The target is DNA primase from the Rhizobium/Agrobacterium group, possibly a single domain of it.

Target sequence: MITAINGIPDQFLRPEQDWLNELDMTAFEGRQFNAVYEALSLAITGLSGVMNQPRSKTDRGLKPAGEYLSTMLEFMHSERTRLIETLNHRKPKDDDEAHNRMCLLVQYEAECEDMKVEELAAFVLSLQGNGEAID

Starting nanobody (VHH), numbered sequentially along the chain: EVQLVESGGGLVQAGGSLRLSCAASGRTRTLYAMGWFRQAPGKERTFVARIRWISGITYYADSVKGRFTISRDNAKNTVYLQMNSLKPEDTAIYYCAANTYASPRDEYRYWGQGTQVTVSS

Computed backbone of the complex, before any changes:
């Protein structure tokens, strides 16, 4: 790999979003997933809070600064989803990793405000059963 | 940036079956949920079904429970709607929709162009 910045190819230095999308989350282990998840979650909370202020929106839509912040928010959400997808495809090596994976996947799925208890319970059980879900 | 392309619509007799497909392209590794909405002529668009992309958890409108099944194929970045026991009132343009983050149930950002489903008596 020909790099200008620590393993990132030169062609990715131009589009900032493309560069970040190339950062390898498959190298993360253990609590590194939690650290990044927490950081992205804090950023999402902060951006959402500011976007809901009158200086960012009207009752009809977003002001220009709100549009900018909405783009940043979408990016932070997409990165958090990418992190979870990476973890979802990770086969845990031991019980501690399996427990940590389960906890974080459940936390991500439970974020939806209209999640029903029986649906969440079924999801948790599916993580034990390796995905042989009963249809 | 996610682009959605529906297919599989058509004319079918009441009691019949039809399978819709929606292929997603672009930043598809960032999907949170995909779903189907429908709009009959002169009516508002209504929710049909959705699926959470990572977990596979599904949600259905009461009017289609037991007759329609939503599913996904992660390798093909495609969501399907299997529609069985079709009724004339299922006649509508069916739209695929997608989100990249958790949101209330009607706040989908990305939409397909729609595919017509017509159920004849």
């Amino acid at each position: 790999m020909i790099t200008a910045i620590n393993g990132i190819p030169d062609q990715f230095l131009r589009p900032e979003q493309d560069w970040l999308n190339e950062l390898d989350m498959t190298a993360f282990e253990g609590r590194q997933f939690n650290a990044v998840y927490e950081a992205l979650s804090l950023a999402i909370t902060g951006l959402s809070g500011v976007m809901n202020q009158p200086r960012s929106k009207t009752d009809r839509g977003l002001k220009p600064a709100g549009e900018y912040l909405s783009t940043m928010l979408e990016f932070m959400h997409s990165e958090r989803t990418r992190l979870i997808e990476t973890l979802n495809h990770r086969k845990p090596k031991d019980d501690d990793e399996a427990h940590n994976r389960m906890c974080l996947l459940v936390q991500y799925e439970a974020e939806c405000e209209d999640m029903k208890v029986e649906e969440l319970a079924a999801f948790v059980l599916s993580l034990q059963g390796n995905g042989e879900a009963i249809d | 940036e996610v682009q959605l392309v529906e297919s599989g619509g058509g004319l079918v007799q009441a009691g019949g079956s039809l399978r819709l497909s929606c292929a997603a392209s672009g930043r598809t590794r960032t999907l949170y949920a995909m779903g189907w909405f429908r709009q009959a002529p002169g009516k508002e668009r209504t929710f049909v079904a959705r699926i959470r992309w990572i977990s596979g958890i599904t949600y259905y409108a009461d009017s289609v429970k037991g007759r329609f099944t939503i599913s996904r194929d992660n390798a093909k970045n495609t969501v399907y709607l299997q529609m069985n026991s079709l009724k004339p009132e299922d006649t509508a343009i069916y739209y695929c929709a997608a989100n990249t983050y958790a949101s209330p149930r009607d706040e989908y950002r990305y939409w397909g162009q729609g595919t017509q489903v017509t159920v004849s008596s």

All structures and binding effects described here are computed predictions, not measurements.

## Mutant 1: CDR1 and CDR3

With Thr30His, Tyr32His, Thr100Ile and Arg105Ser in place, predicted binding is much stronger than for the starting design. In CDR1, Thr30 only rests against the target's Ser78. His30 also reaches Thr81 and Arg82, hydrogen-bonds to Glu85 and makes a backbone hydrogen bond with Ser78. His32 keeps the old tyrosine's packing against target Tyr108 and adds a hydrogen bond to it.

In CDR3, Ile100 settles against the target's Glu74, His77 and Ser78, a helical surface that threonine only grazes. Position 105 contributes little contact as either residue. The gain plausibly comes from fuller coverage of the helix, though the four mutations share the credit. This mutant becomes the parent.

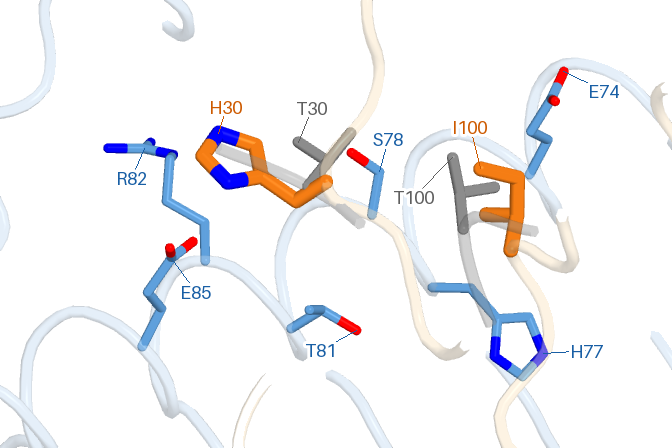
Thr30His and Thr100Ile near target Glu74, His77, Ser78, Thr81, Arg82 and Glu85, with old side chains gray, new ones orange and target residues blue. Dashes in these pictures mark polar contacts in a single prediction; only those that persist from model to model count as bonds in the text.

## Mutant 2: CDR2 and CDR3

A quick modelling pass on Ile54Lys with Ile100Leu suggests that they hurt binding badly. The parent's Ile54 lies against target Ile84, Glu85, Asn88 and Tyr108, a partly hydrophobic patch where a charged lysine may be costly to bury. Leucine at 100 stays hydrophobic but branches differently. The mutant has no reliable pose, so these explanations are inferences, and the parent stays.

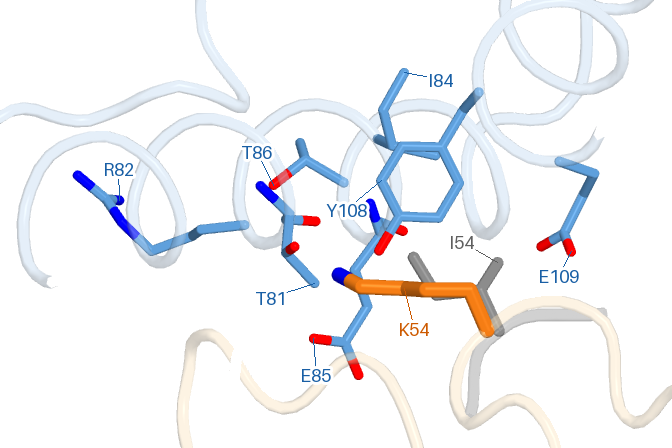
Ile54Lys, laid onto the parent's pose, near target Thr81, Ile84, Glu85 and Tyr108.

## Mutant 3: Positions 52 and 100

The pair Arg52Ser and Ile100Phe appears highly detrimental to predicted binding. Arg52 in CDR2 forms salt bridges with target Glu109 and Asp114, hydrogen-bonds to the Glu109 backbone and touches Cys112. Serine has neither the charge nor the reach for this, while phenylalanine may crowd the helix beside position 100. No convincing complex emerges, and neither mutation is kept.

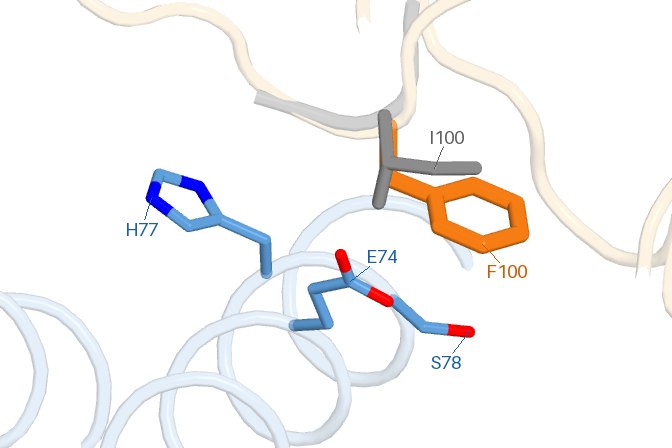
Ile100Phe beside target Glu74, His77 and Ser78.

## Mutant 4: Arg50 and CDR3

Modelling suggests that, upon Arg50Leu, Tyr101Trp, Ser105Gly and Arg109Phe, the binder loses much of its affinity. Hydrophobic side chains cannot replace Arg50's salt bridge to target Asp114 or Arg109's hydrogen bond to Ser70. Tryptophan adds bulk where Tyr101 meets the target's Leu73, Glu74 and His77, and glycine may loosen CDR3. Without a trustworthy pose the causes cannot be separated. The parent is retained.

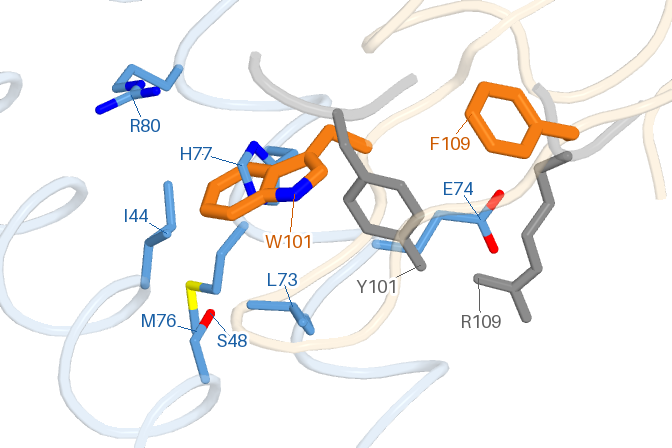
Tyr101Trp and Arg109Phe, laid onto the parent's pose, near target Leu73, Glu74, His77 and Arg80.

## Mutant 5: CDR1 and CDR2

Per the model, His30Thr with Ser55Tyr probably impairs recognition severely. Restoring Thr30 removes the imidazole that reaches target Glu85. Ser55 in CDR2 sits against the target's Glu109 and Phe123, bonding to Glu109 through both backbone and side chain, and a tyrosine ring could disturb that close fit. The model cannot place this mutant with confidence, so it is dropped.

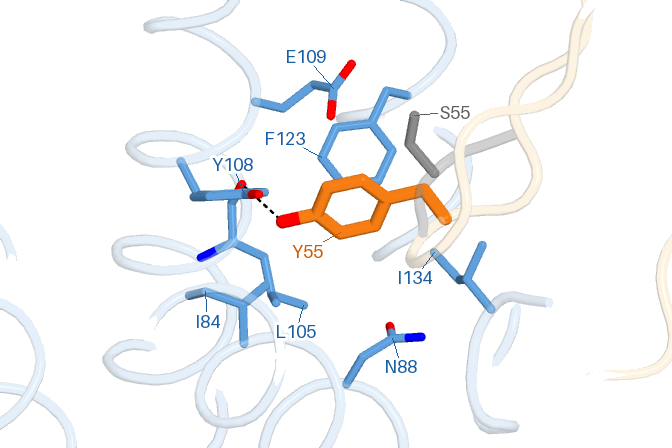
Ser55Tyr among target Asn88, Leu105, Tyr108, Glu109 and Phe123.

## Mutant 6: Positions 31 and 109

With Leu31Phe and Arg109Gln in place, binding is predicted to be stronger than for the parent. The mutated residues' own contacts do not explain this. Phe31, like the leucine before it, only brushes target Thr81, and the binder's Gln109 gives up the hydrogen bond to Ser70 for a light touch on Glu74.

The effect may be indirect. The binder's Arg52 now packs against Met115, Ile54 reaches Thr81, and Ser105 gains a backbone hydrogen bond with Glu113. Meanwhile, framework Lys65 no longer sits near the like-charged target Lys116, although Arg29 and Ile57 lose some packing. Both mutations pass into the new parent.

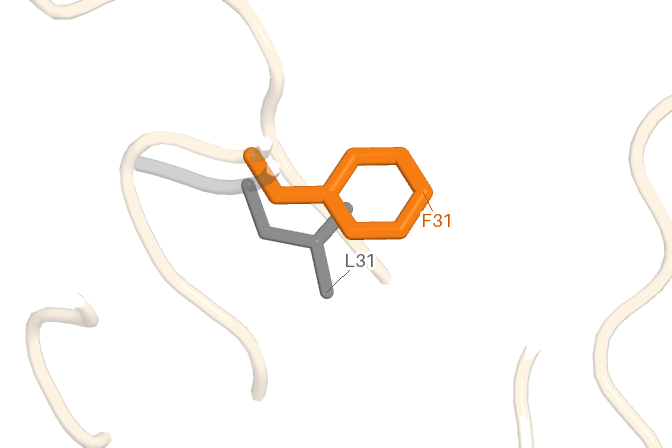
Leu31Phe, with no target residue close enough to be drawn.

## Mutant 7: All three CDRs

A first computational look at His30Ile, His32Ile, Arg52Lys and Ser105Arg suggests that they hurt binding. Ile30 keeps the backbone bond to target Ser78 but cannot hydrogen-bond to Glu85, and Ile32 loses the bond and close packing with Tyr108. Lys52 retains only the salt bridge to Glu109, which suggests that arginine's broad guanidinium group offers more here than charge alone.

Arg105 gains a salt bridge to target Asp114, but at the cost of serine's hydrogen bonds to Glu113 and Asp114. The parent stands.

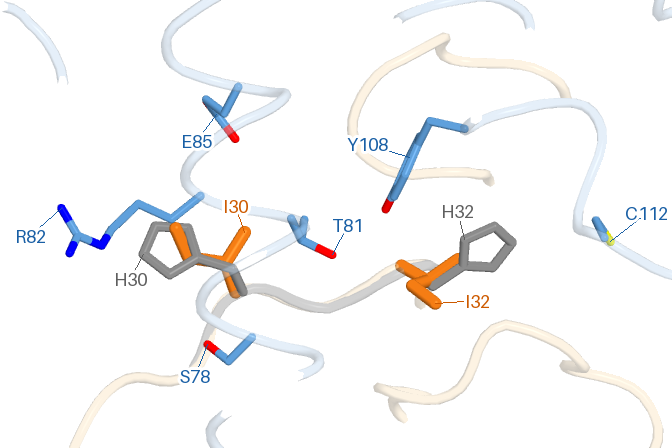
His30Ile and His32Ile near target Ser78, Thr81, Arg82, Glu85 and Tyr108.

## Mutant 8: Arg52 and Ile100

Together, Arg52Val and Ile100Thr appear very harmful to binding in the model, which finds no dependable pose. Valine leaves the target's acidic Glu109 and Asp114 without Arg52's positive charge. Threonine returns position 100 to the smaller residue that made only glancing contact in the starting design. Either could contribute, and both are discarded.

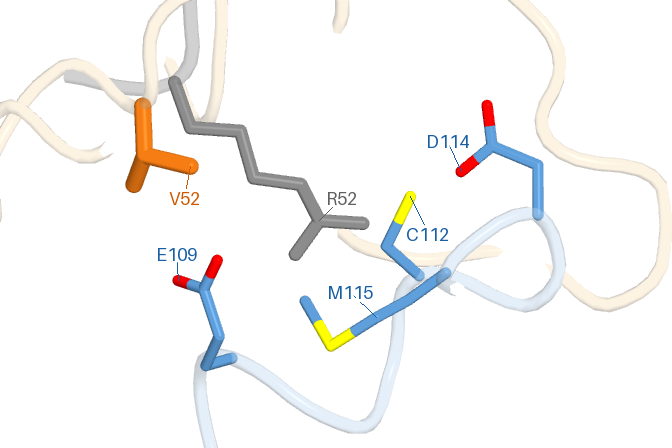
Arg52Val facing target Glu109, Cys112, Asp114 and Met115.

## Mutant 9: Ile54 and Ile100

Upon Ile54Arg and Ile100Leu, the modelled binder suffers a large loss of affinity and has no well-defined pose. Target Glu85 might seem to invite a positive charge at 54, but the isoleucine there also covers Thr81, Ile84, Asn88 and Tyr108, a surface that probably suits a compact nonpolar group. Because Ile100Leu is also present in mutant 2, it could equally account for both results. The parent is unchanged.

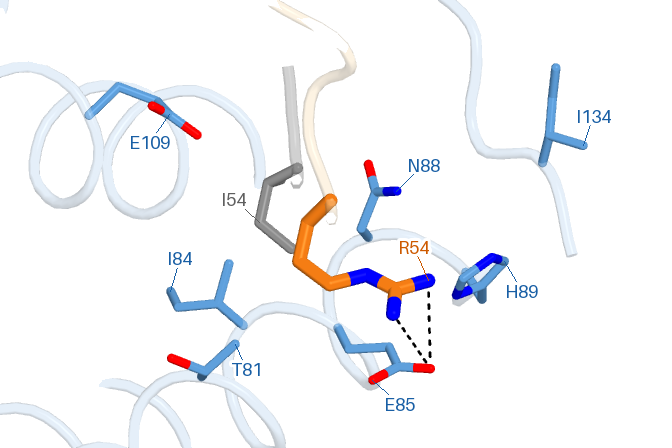
Ile54Arg near target Thr81, Ile84, Glu85 and Asn88.

## Mutant 10: Positions 30, 31, 57 and 105

According to the model, His30Ile, Phe31Leu, Ile57Leu and Ser105Thr probably weaken recognition greatly. Ile30 again lacks a polar group for target Glu85, and Leu31 undoes part of mutant 6. The other mutations look conservative, but they reshape residues in direct contact: Ile57 lies on the target's Met115 and Glu119, and Ser105 bonds to Glu113 and Asp114. No credible pose shows which matters most, and the set is rejected.

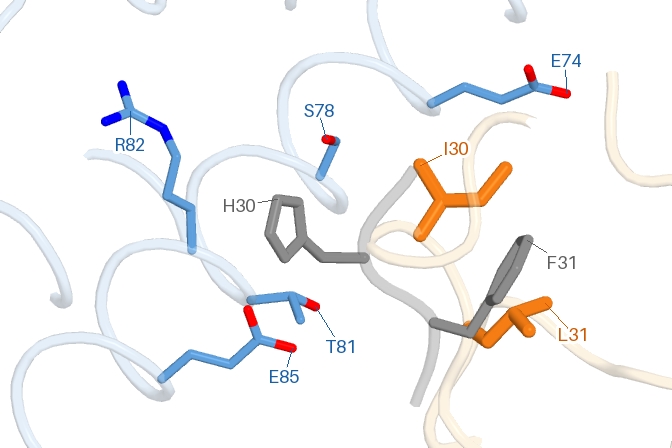
His30Ile and Phe31Leu near target Glu74, Ser78, Thr81, Arg82 and Glu85.

## Mutant 11: The CDR2 arginines

With Arg50Pro and Arg52Leu in place, expected binding is far weaker than for the parent, and the pose is unresolved. Both arginines pair with target Asp114, and Arg52 also holds Glu109, so this mutant strips the charge complement from an acidic patch. Proline may additionally distort the strand leading into the loop. The parent keeps its arginines.

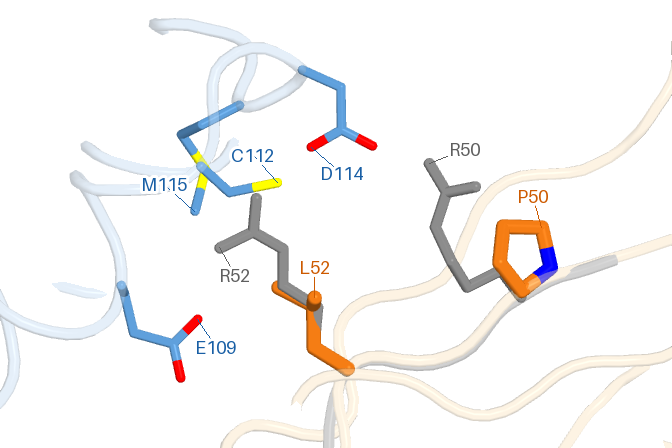
Arg52Leu and Arg50Pro, laid onto the parent's pose, near target Glu109, Cys112, Asp114 and Met115.

## Mutant 12: Positions 54 and 110

A quick calculation on Ile54Lys with Tyr110Phe points to a steep drop in binding, with no settled pose. Phenylalanine lacks the hydroxyl that lets Tyr110 in CDR3 hydrogen-bond to target Glu74. A positive charge at 54 now accompanies a large predicted loss even with Ile100 intact, strengthening the case for a nonpolar residue there without proving it. Neither mutation is adopted.

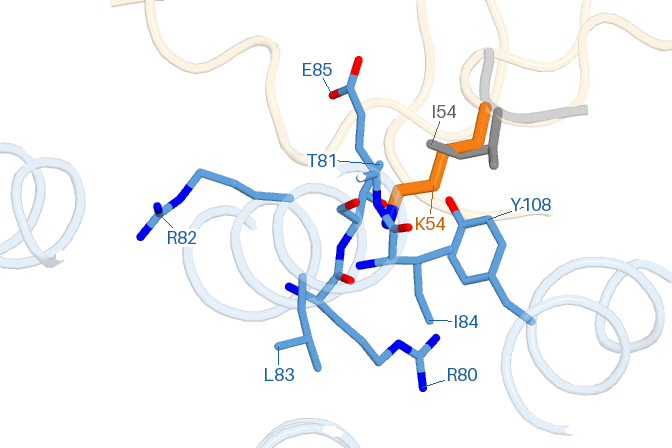
Ile54Lys, laid onto the parent's pose, near target Thr81, Ile84, Glu85 and Tyr108.

## Mutant 13: Positions 33 and 101

The combination of Ala33Ser and Tyr101Arg appears beneficial to predicted binding. Position 33 makes no lasting target contact as either residue. Arg101 keeps the tyrosine's packing against target Leu73 and His77 but loses that against Glu74, while the binder's His32 trades its hydrogen bond to Tyr108 for packing on Cys112.

These contacts do not clearly explain the gain. Arginine may suit the acidic surroundings, although it forms no salt bridge here, or Ser33 may adjust CDR1. This mutant becomes the parent.

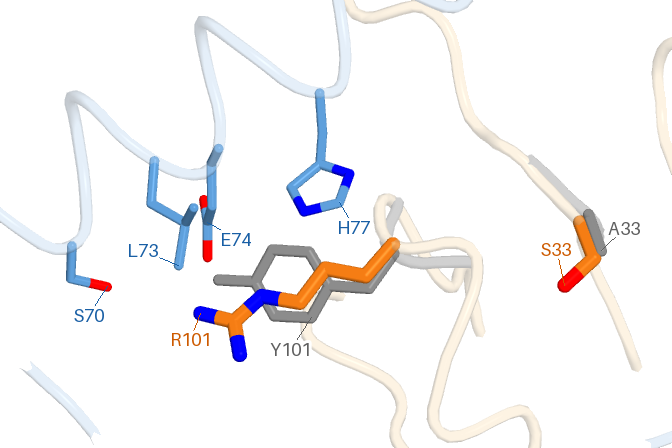
Tyr101Arg and Ala33Ser, with target Ser70, Leu73, Glu74 and His77.

## Mutant 14: Phe31 and Ser55

Modelling indicates that, upon Phe31Tyr and Ser55His, the binder loses affinity. Tyr31 remains at the fringe of the interface. His55 hydrogen-bonds to target Asn88 and Glu109 and still meets Phe123, but serine's backbone bond to Glu109 disappears.

Elsewhere, the binder's Arg52 lets go of Asp114 and Met115, and His30 loses its backbone bond to Ser78. New contacts, including a salt bridge from Arg50 to target Glu119, apparently do not compensate. The parent is kept.

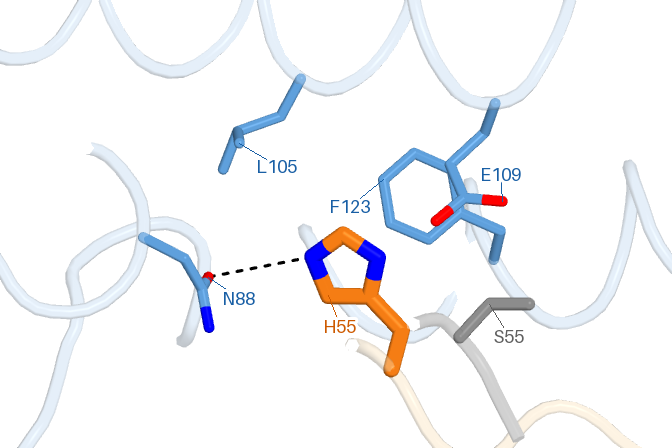
Ser55His near target Asn88, Leu105, Glu109 and Phe123.

## Mutant 15: Positions 31 and 55

Per the model, Phe31Met with Ser55Val probably impairs recognition substantially. Met31 skims the target much as phenylalanine does. Val55 still packs against target Glu109 and Phe123, but all hydrogen bonding from this position is gone. The binder's Ile57 shifts from Met115 and Glu119 to Phe123, and Lys65 again approaches target Lys116. Taken with the tyrosine and histidine mutants, this suggests that position 55 needs to be both small and polar. The parent remains.

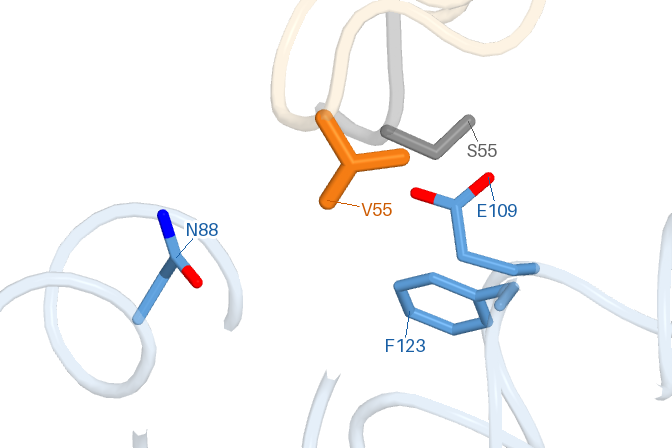
Ser55Val beside target Asn88, Glu109 and Phe123.

## Mutant 16: Positions 31, 50, 105 and 110

With Phe31Leu, Arg50Gly, Ser105Thr and Tyr110Glu in place, computed binding is much weaker than for the parent. Leu31 stays peripheral, while the other mutated residues lose steady contact with the target. Gone are Arg50's salt bridge to Asp114, Ser105's hydrogen bonds to Glu113 and Tyr110's bond to Glu74, a residue that glutamate would tend to repel. The binder's Ser103 also releases Glu113. Arg101 gains a salt bridge to Glu74, apparently too little to offset these losses, and the mutant is set aside.

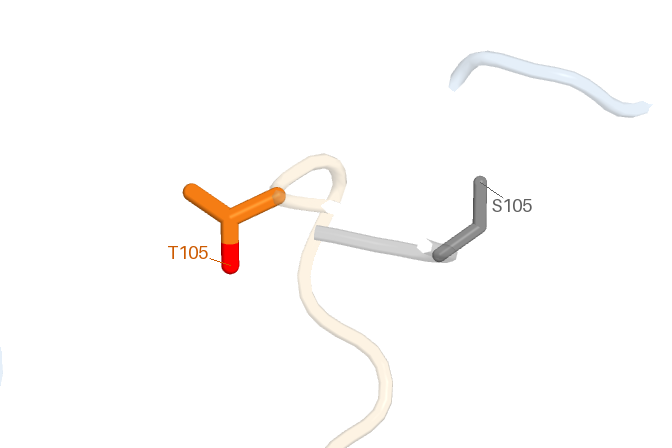
Ser105Thr, with the parent laid onto the mutant's pose and no target residue close enough to be drawn.

## What the predictions favor

The best design is mutant 13, which carries Thr30His, Leu31Phe, Tyr32His, Ala33Ser, Thr100Ile, Tyr101Arg, Arg105Ser and Arg109Gln. It is predicted to bind far better than the starting design, with moderate confidence in the modelled interface.

Final sequence: EVQLVESGGGLVQAGGSLRLSCAASGRTRHFHSMGWFRQAPGKERTFVARIRWISGITYYADSVKGRFTISRDNAKNTVYLQMNSLKPEDTAIYYCAANIRASPSDEYQYWGQGTQVTVSS

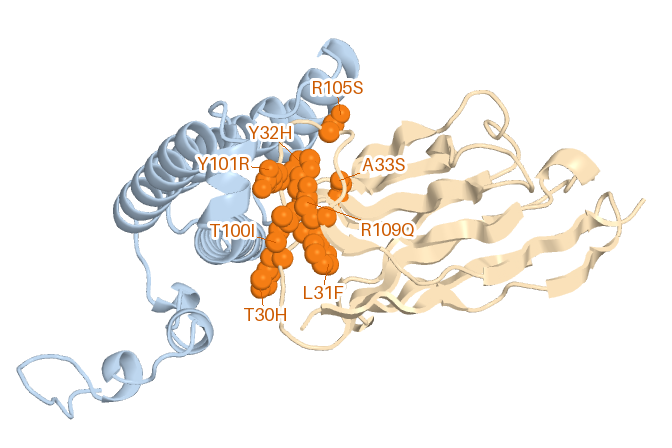
The final complex, with the target pale blue, the binder pale orange and side chains that differ from the start as orange spheres.

Every mutant combines several mutations, so preferences at individual positions are inferred. On the target's acidic stretch from Glu109 to Asp114, the predictions favor arginines at binder positions 50 and 52 and small hydrogen-bonding serines at 55 and 105. Along the target helix from Leu73 to Asn88, they favor His30 for polar contact with Glu85, isoleucines at 54 and 100 for packing, Arg101 against Leu73 and His77, and Tyr110's hydroxyl for Glu74. His32 covers target Tyr108 and Cys112 between these regions.

The predictions argue against replacing either CDR2 arginine, putting a positive charge at 54, enlarging the serines at 55 and 105, or removing the hydrogen-bonding groups at 30 and 110.